The target is a ribosome hibernation promoting factor from the Bacteroidota/Chlorobiota group, possibly just one domain of it. Proteins of this family bind ribosomes and help keep them idle when growth stops.

Target: MAFQTQITTRHVNVSDRVREYAEERTAKLEQFFDNIIDAHVILGEDNSPASNKTAEININVYQKQLSAEDSASTYEEAINLCVDHLRRQLEKYKSKLRSRDKDAHR

The binder is a 94-residue minibinder, and this is where it begins:

Starting binder: EPLFPLPEGRPIVRIRPEEYGFPPPEEVEPDDRTTLMGLARSPDGKGLQPFVFNQHFPAAEAPANAERLRAVVREELGLRDVEVQAMPVERDRD

Predicted structure:
């Protein structure tokens, strides 16, 4: 079941192209876990002279929220980093669920 | 503990806090990130209605945010027997 991605900006304006990129990249997380409830992408900037575009992506799964954040020189790259962090978290989460399921079926 | 045995296809209500007067999401220290989720009685009275909160906030704000969310679920969504709990948000530390 596809999930909805909400995009919020903190004190910045981002193009429609960046918003579409965030939605598309975040939606690909379903390839790794098909029971994501929703996602919230938050885009901003910090005061760093370089790599100052920030992204934070929060996803709800069953009884848990997972979070990743990163920064880069573009929003697209910051989003990619967050998605990669979440992919690893989802793999760990999925692995834990399978271990519990096997124990429950003994 | 195994996952909670919810009926397949049971909808989960997604709470978007900004639609209910909560402030926009702010930066929160990674180890202090707290979110909410909960259960209420389903509209038909025959079961439980889970819901999730799609923001996080500092742990110190959890009591006030939980009370406000409880009121929102009761008053705006019309659900009864509302329970809200706060829980830490997980992140990749690698």
């Amino acid at each position: 079941m596809a999930f909805q991605t909400q995009i919020t900006t903190r004190h910045v304006n981002v193009s429609d192209r960046v918003r579409e990129y965030a939605e598309e990249r975040t939606a690909k997380l379903e390839q790794f876990f098909d029971n994501i409830i929703d996602a919230h992408v938050i885009l901003g900037e910090d005061n760093s002279p370089a790599s100052n575009k920030t992204a934070e992506i929060n996803i709800n799964v069953y009884q848990k929220q997972l979070s990743a954040e990163d920064s880069a020189s573009t929003y697209e790259e910051a989003i990619n980093l967050c998605v990669d962090h979440l992919r690893r978290q989802l793999e760990k989460y999925k692995s834990k669920l399978r271990s519990r399921d096997k124990d429950a079926h003994r | 503990e195994p996952l909670f045995p919810l009926p397949e296809g049971r909808p989960i209500v997604r709470i978007r806090p900004e639609e209910y007067g909560f402030p926009p999401p702010e930066e929160v220290e990674p180890d202090d990130r707290t979110t909410l989720m909960g259960l209420a009685r389903s509209p038909d009275g025959k079961g439980l209605q889970p819901f999730v909160f799609n923001q996080h906030f500092p742990a110190a704000e959890a009591p006030a945010n939980a009370e406000r969310l409880r009121a929102v679920v009761r008053e705006e969504l019309g659900l009864r027997d509302v329970e809200v709990q706060a829980m830490p948000v997980e992140r990749d530390r690698d």

Everything below, poses and binding effects alike, is predicted in silico; nothing has been measured.

The site is mostly a strand surface with a helix beside it. The target strand around Asn60 to Glu69 runs through the middle, offering exposed backbone, polar side chains and a charged pair of landmarks, Lys64 and Glu69. On one side lie target residues Ile37, Asp38 and His40. On the other is a helix carrying His85, Arg88 and Gln89. In the starting pose, the binder's fourth strand (around Glu90) pairs with target residues Gln65 and Ser67, its second strand (33 to 37) reaches the same target strand, and its first strand puts Arg14 near target Asp38.

Each step below tries its swaps on the parent, meaning the best design so far.

**Step 1: Glu8Arg + Met87Val + Asp92Tyr**

Predicted target affinity versus the parent, here the starting design, is higher, so all three swaps carry forward. Binder Asp92, just past the fourth strand, only rests against target Gln89. Tyr92 lies against target Ala68, His85 and Gln89, hydrogen-bonds to Arg88, and pairs backbone to backbone with Ser67. Arg8 gains a salt bridge to target Glu30, while Val87 still touches Gln63 and adds Lys64. A plausible reason is the broad aromatic ring at 92, but the whole pose shifts and the swaps came together.

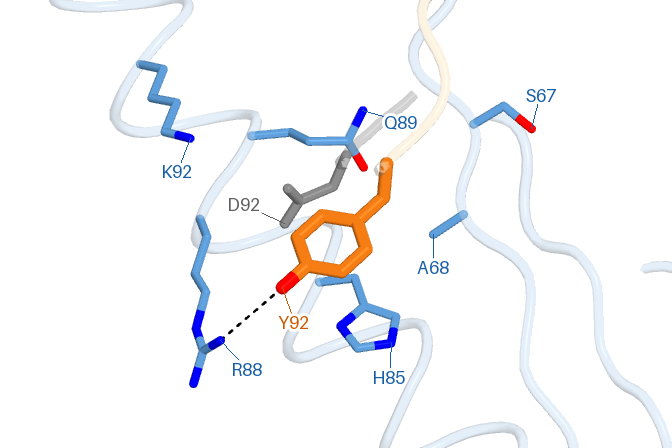
Close-up of Asp92Tyr, with target residues Ser67, Ala68, His85, Arg88, Gln89 and Lys92; old side chain gray, new one orange, target residues blue. Dashes in these pictures mark polar contacts in a single prediction; the discussion ignores those that don't recur across predictions.

**Step 2: Arg8Gln + Asn54Arg + Glu90Lys + Arg91Leu**

In this model, the four swaps together appear to leave the binder much worse at binding the target, and the parent stays. Its Glu90 holds a salt bridge to target Lys64, and its Asn54 hydrogen-bonds to target Gln6. The variant has no pose reliable enough to read new contacts from. Glu90Lys would set a positive charge near Lys64, which probably hurts, though the blame can't be divided among the four.

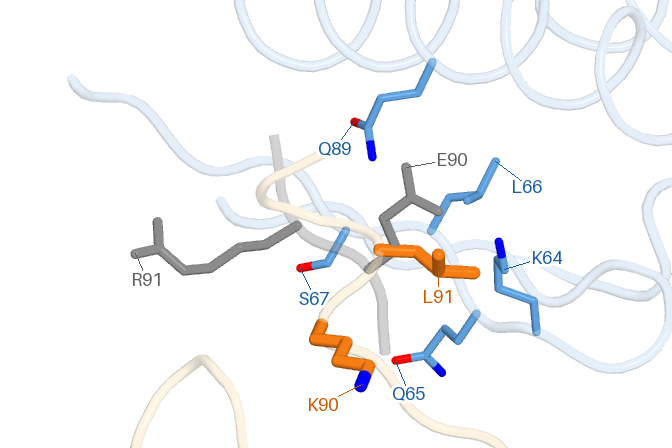
Close-up of Glu90Lys and Arg91Leu, laid onto the earlier design's pose, with target residues Lys64, Gln65, Leu66, Ser67 and Gln89.

**Step 3: Arg10Phe + Arg91Leu**

The interface is likely better than the parent's by the model's ranking, and both swaps carry forward. Binder Arg91, in the fourth strand, makes only light contact with target Ser67 and Gln89. Leu91 settles against Ser67, Ala68 and Glu69 instead. Position 10 has no steady target contact before or after. The likely contributor is the greasy side chain at 91, though the pair was not separated.

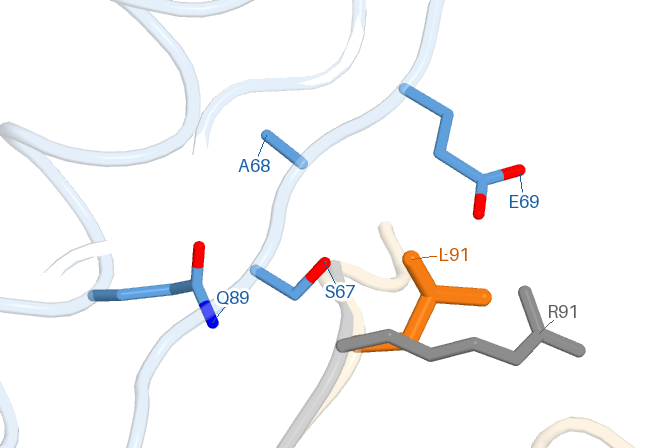
Close-up of Arg91Leu, with target residues Ser67, Ala68, Glu69 and Gln89.

**Step 4: Leu6Ser + Arg8Leu + Arg14Gln + Arg33Glu**

Under these four swaps, the predicted affinity of the binder moves sharply downward, and the parent stays. Arg33, in the second strand, loses its salt bridge to target Glu69 when it becomes Glu. Gln14 keeps a hydrogen bond to target Asp38 but not the parent's salt bridge. Leu6 gives up its contact with Ile37, and Arg8 its hydrogen bond to the backbone of Asp34. Lost charge pairing is a reasonable suspect, but the pose also shifts, so no single swap can be blamed.

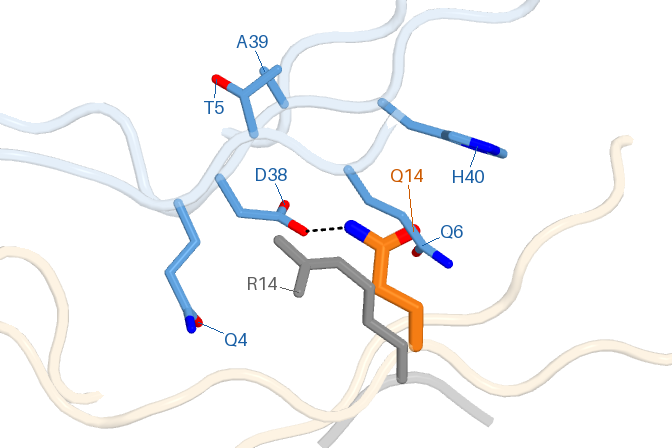
Close-up of Arg14Gln, with target residues Gln4, Thr5, Gln6, Asp38, Ala39 and His40.

**Step 5: Met37Gln**

Predicted target affinity versus the parent is higher, and the swap carries forward. Position 37 sits in the binder's second strand, where Met37 lies against target Asn60. The Gln37 side chain hydrogen-bonds to Asn60 and to the backbone of target Val61, Gln63 and Lys64. With only one swap made, the gain belongs to it: a polar amide seems to suit this polar stretch better than a greasy chain.

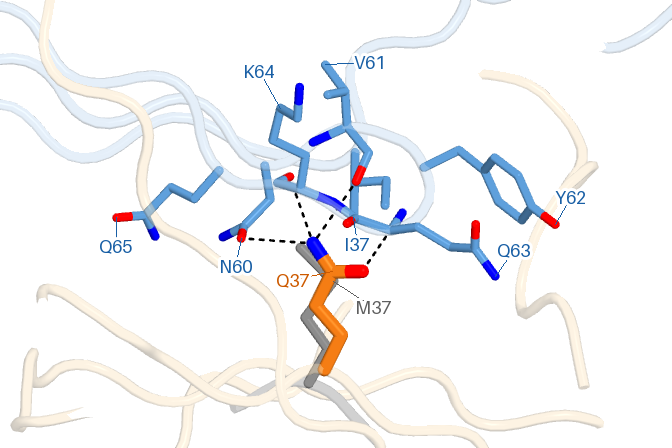
Close-up of Met37Gln, with target residues Ile37, Asn60, Val61, Tyr62, Gln63, Lys64 and Gln65.

**Step 6: Leu3Tyr + Arg33Ser + Val52Glu + Leu91His**

In this model, the set appears to leave the binder no better or worse at binding the target, so the parent stays. Tyr3 gains contact with target Tyr62 and Gln63. Glu52, in the third strand, hydrogen-bonds to target Asn60 and Gln65 but sits close to Asp38, a like charge. Meanwhile Ser33 drops the salt bridge to Glu69, and His91 loses most of Leu91's packing. Gains and losses may simply offset each other.

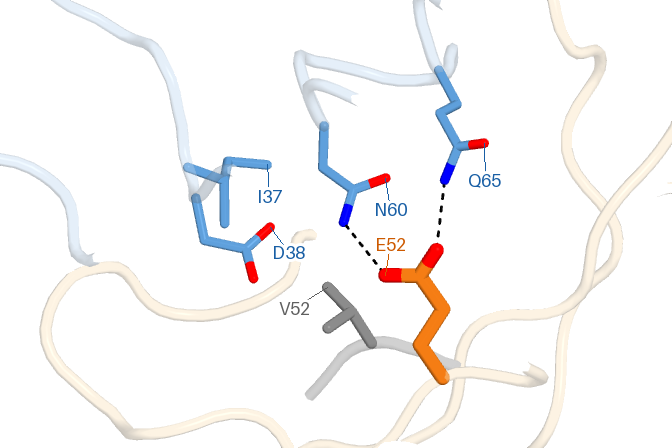
Close-up of Val52Glu, with target residues Ile37, Asp38, Asn60 and Gln65.

**Step 7: Ile12Tyr + Pro88Gln + Glu90Asp**

The interface is likely worse than the parent's, again by prediction, and the parent stays. Tyr12 still touches target Ile37, and Gln88 keeps the backbone pairing with target Gln65. The visible loss is at 90: Asp keeps the backbone hydrogen bonds to target Gln65, Ser67 and Gln89, but not Glu90's salt bridge to Lys64 or its contact with Leu66. Asp carries the same charge on a shorter side chain, so reach may be the issue.

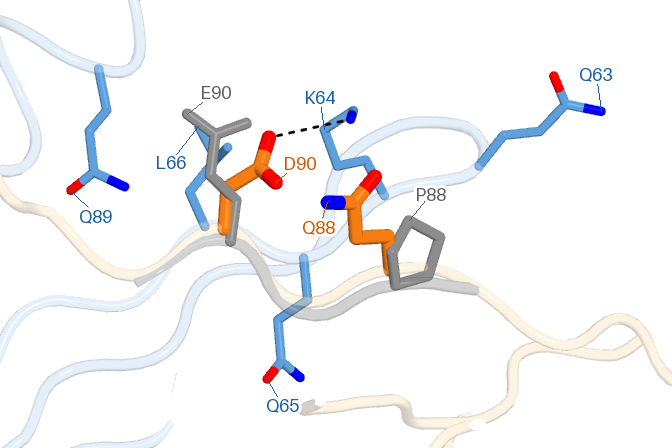
Close-up of Glu90Asp and Pro88Gln, with target residues Gln63, Lys64, Gln65, Leu66 and Gln89.

**Step 8: Leu3Gln + Leu6Glu + Phe10Arg + Thr35Asn**

Under this set, the predicted affinity of the binder moves upward, and all four swaps carry forward. Asn35, in the second strand, stays against target Gln65 and adds a hydrogen bond to Asn60. Glu6, in the N-terminal loop, goes from no steady contact to a hydrogen bond with target Asn35 and packing on Tyr62. Gln3 touches nothing steadily, and Arg10 makes only glancing contact. The new polar contacts probably help, even though Arg14 loses its salt bridge to target Asp38.

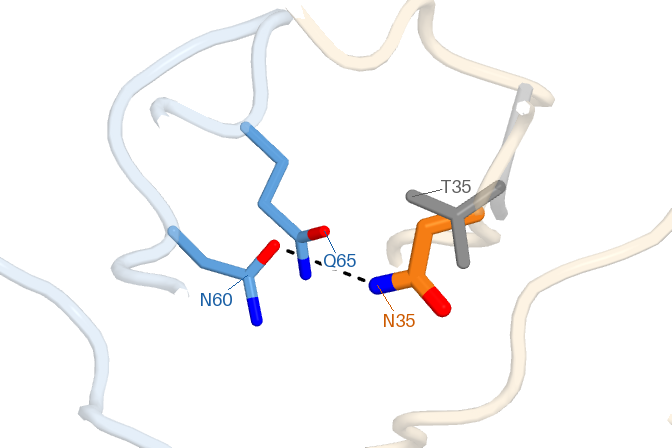
Close-up of Thr35Asn, with target residues Asn60 and Gln65.

**Step 9: Glu6Asn + Pro11Val + Val89His + Tyr92Asn**

Predicted target affinity versus the parent is much lower, and the parent stays. In that parent, Tyr92 lies across target Ala68, His85, Arg88 and Gln89, Val89 rests on Gln65, and Glu6 holds Asn35. The variant gives no trustworthy pose, so its contacts can't explain the drop. Losing the aromatic ring at 92 may be part of it, but three other positions change too.

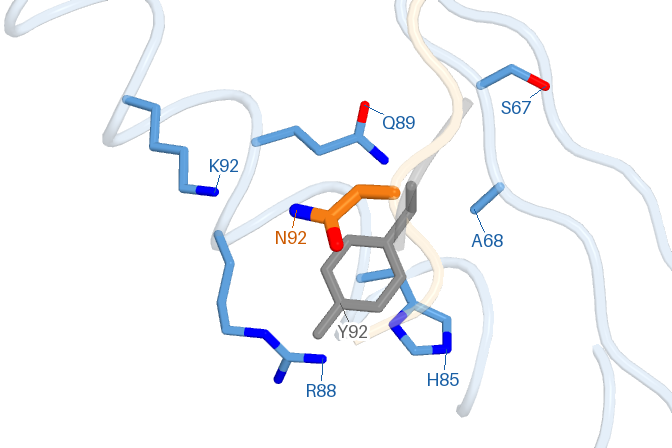
Close-up of Tyr92Asn, with target residues Ser67, Ala68, His85, Arg88, Gln89 and Lys92.

**Step 10: Leu91Ala + Tyr92Phe**

In this model, the pair appears to leave the binder much worse at binding the target, and the parent stays. Phe92 keeps every target contact listed for Tyr92. Ala91 does not keep Leu91's: the packing on target Ser67, Ala68 and Glu69 shrinks to a light touch on Ser67 and Gln89. The smaller side chain at 91 is the more visible loss, though the missing Tyr hydroxyl can't be ruled out.

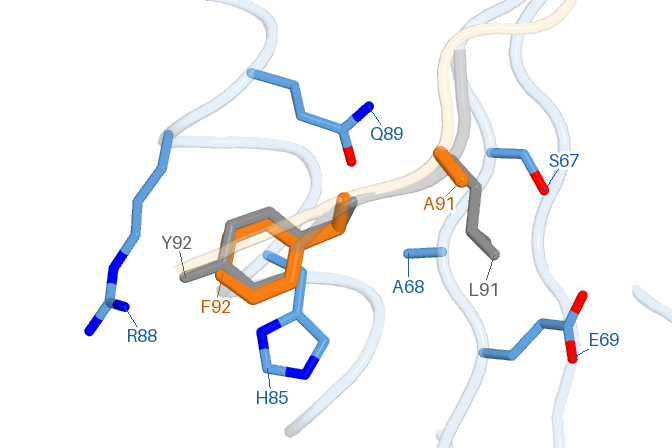
Close-up of Tyr92Phe and Leu91Ala, with target residues Ser67, Ala68, Glu69, His85, Arg88 and Gln89.

**Step 11: Pro88Tyr + Glu90Gln**

The interface is likely far worse than the parent's, as predicted, and the parent stays. Both positions are in the fourth strand, where Pro88 and Glu90 pair through their backbones with the target strand and Glu90 also bridges to target Lys64. No dependable pose comes out for the variant. Gln90 has no charge to offer Lys64, which may matter, but bulky Tyr88 arrives at the same time.

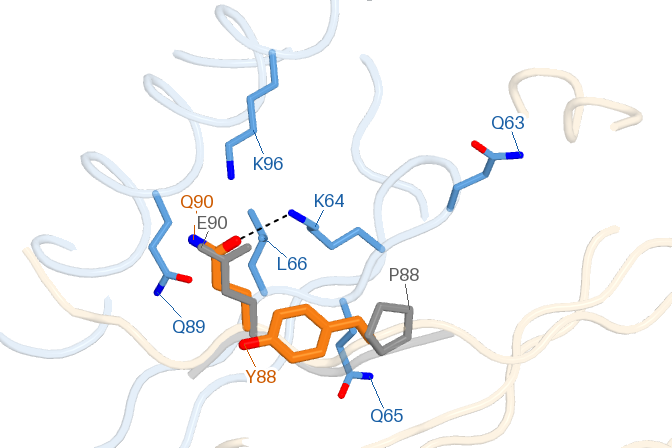
Close-up of Glu90Gln and Pro88Tyr, with target residues Gln63, Lys64, Gln65, Leu66, Gln89 and Lys96.

**Step 12: Glu6Phe + His56Ser + Pro88Ile + Leu91Asn**

Under these swaps, the predicted affinity of the binder moves sharply downward, and the parent stays. Phe6 trades target Asn35 and Tyr62 for Ile37. Ser56 loses His56's hydrogen bond to target Gln65, and Asn91 gives up most of Leu91's packing. Ile88 keeps its backbone pairing with Gln65. Polar Asn is probably a poor replacement for Leu at 91, but the pose shifts and several contacts go at once.

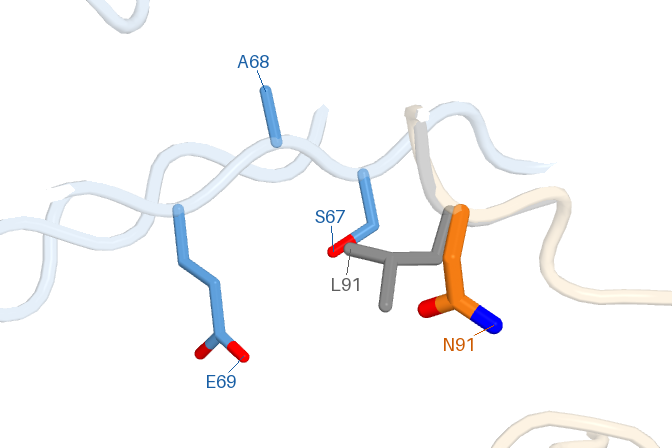
Close-up of Leu91Asn, with target residues Ser67, Ala68 and Glu69.

**Step 13: Val87Tyr**

Predicted target affinity versus the parent is much lower, and the parent stays. Position 87 is in the fourth strand, and both Val87 and Tyr87 lie against target Gln63 and Lys64. The listed contacts therefore don't explain the drop. Tyr's extra bulk is a possible cause, and since this is a lone swap, the loss does belong to position 87.

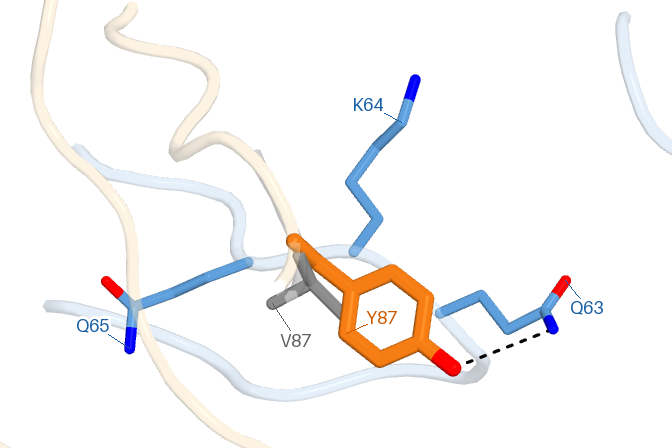
Close-up of Val87Tyr, with target residues Gln63, Lys64 and Gln65.

**Step 14: Pro11Tyr + Tyr92His**

In this model, the pair appears to leave the binder much worse at binding the target, and the parent stays. His92 keeps the backbone pairing with target Ser67 and gains a hydrogen bond to His85, but loses contact with Ala68 and Arg88. Tyr11 has no steady target contact, where Pro11 had a slight one with Ile37. The smaller, more polar ring may cover this patch less well, with the caveat that position 11 changed too.

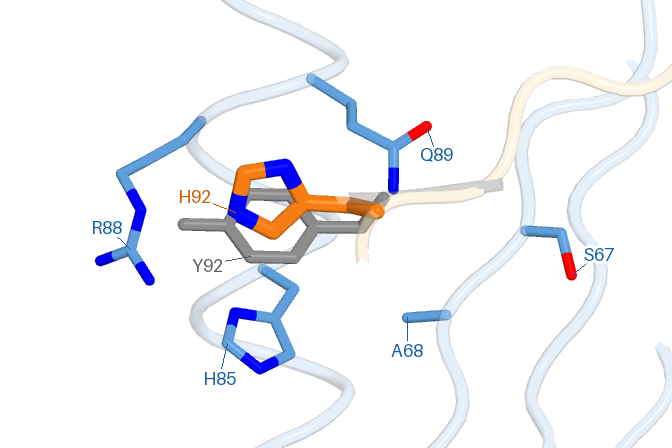
Close-up of Tyr92His, with target residues Ser67, Ala68, His85, Arg88 and Gln89.

**Step 15: Glu6Leu**

The interface is likely worse than the parent's in this prediction, and the parent stays. Glu6's hydrogen bond to target Asn35 and its packing on Tyr62 both go, and Leu6 finds no steady partner. Neighboring Pro7 also loses target Ile37 and Tyr62. Arg8 and Arg14 pick up polar contacts, evidently not enough to compensate. A greasy side chain can't replace the hydrogen bond to Asn35, which is the likely reason.

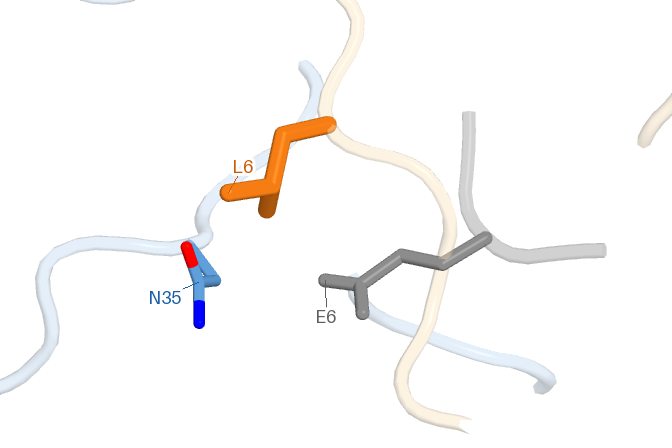
Close-up of Glu6Leu, the old binder laid onto the new pose, with target residue Asn35.

**Step 16: Asn35Thr + His56Phe + Val87Met + Leu91Arg**

Under these four swaps, the predicted affinity of the binder moves sharply downward, and the parent stays. The parent's binder residues Asn35 and His56 hydrogen-bond to target Asn60 and Gln65 respectively, while Val87 and Leu91 supply packing. The variant has no pose worth interpreting, so the contacts can't say which swap matters most. Putting a charged chain where Leu91 packs is one likely problem.

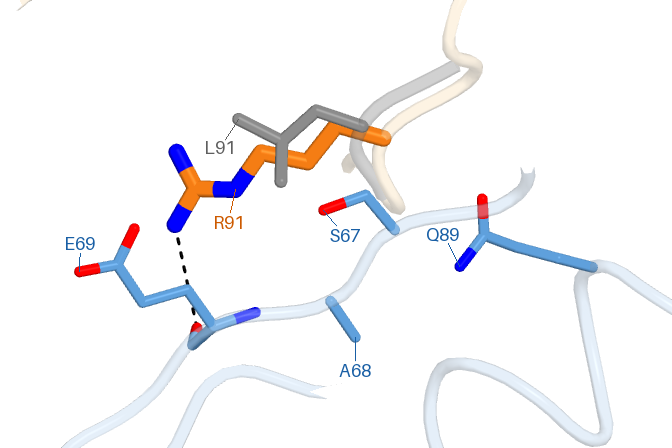
Close-up of Leu91Arg, with target residues Ser67, Ala68, Glu69 and Gln89.

**Step 17: Phe53Val + Leu91Arg + Tyr92Asp**

Predicted target affinity versus the parent is much lower, and the parent stays. Asp92 gains a salt bridge to target Arg88 but loses the backbone pairing with Ser67 and the packing on Ala68 and His85. Arg91 makes only slight contact with Ser67 and Gln89, and Val53 loses a faint touch on Asn60. One new charge pair probably can't make up for so much lost packing, though the three swaps aren't separated.

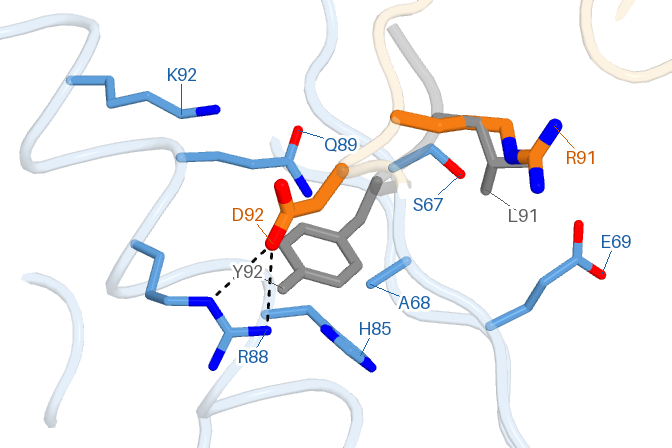
Close-up of Tyr92Asp and Leu91Arg, with target residues Ser67, Ala68, Glu69, His85, Arg88, Gln89 and Lys92.

**Where it ends up**

The best design overall is the parent set at step 8, predicted to bind far better than the starting one.

Final binder: EPQFPEPRGRPIVRIRPEEYGFPPPEEVEPDDRTNLQGLARSPDGKGLQPFVFNQHFPAAEAPANAERLRAVVREELGLRDVEVQAVPVELYRD

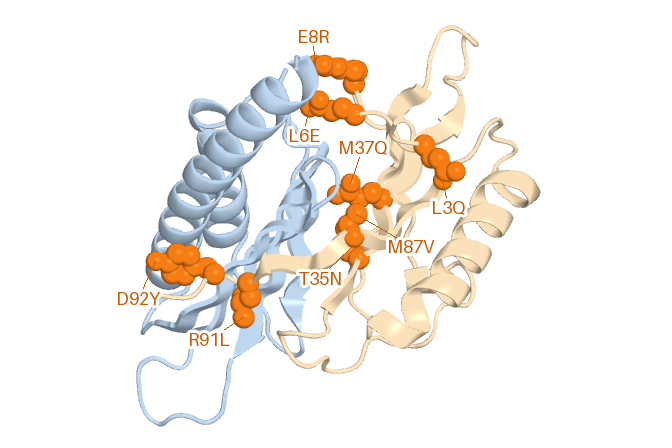
The whole final complex, target pale blue and binder pale orange, with the side chains that differ from the start as orange spheres.

**What this target wants from a binder**

The predictions favor a fourth strand that pairs with target residues Gln65 and Ser67 and carries the right side chains. At 90 they favor Glu, long enough and negative enough to reach target Lys64; Asp, Gln and Lys all appear in sets that lose. At 91 they favor Leu against Ser67, Ala68 and Glu69. Ala, Asn and Arg sit in sets that fall far, while His sits in one that breaks even. At 92 they favor Tyr over the target helix; sets with Phe, His, Asn or Asp there all do much worse. Those sets mix several swaps, so the lessons at 90, 91 and 92 are consistent rather than proven. At 87, a lone swap shows that Tyr is to be avoided where Val fits.

The second strand wants polar side chains. Gln37 is the clearest case, tested alone, and Asn35 probably helps by reaching target Asn60. Arg33 pairs with target Glu69, so an acid there looks unwise, although one set without that salt bridge holds level.

In the N-terminal loop, Glu6 suits target Asn35 and Tyr62, and Leu is worse there when tested alone. His56 is probably worth keeping for its hydrogen bond to target Gln65, but it was never tested by itself. In short, the predictions favor hydrogen-bonding side chains along the middle of the target strand, a negative charge for Lys64, and greasy or aromatic cover where that strand meets the helix.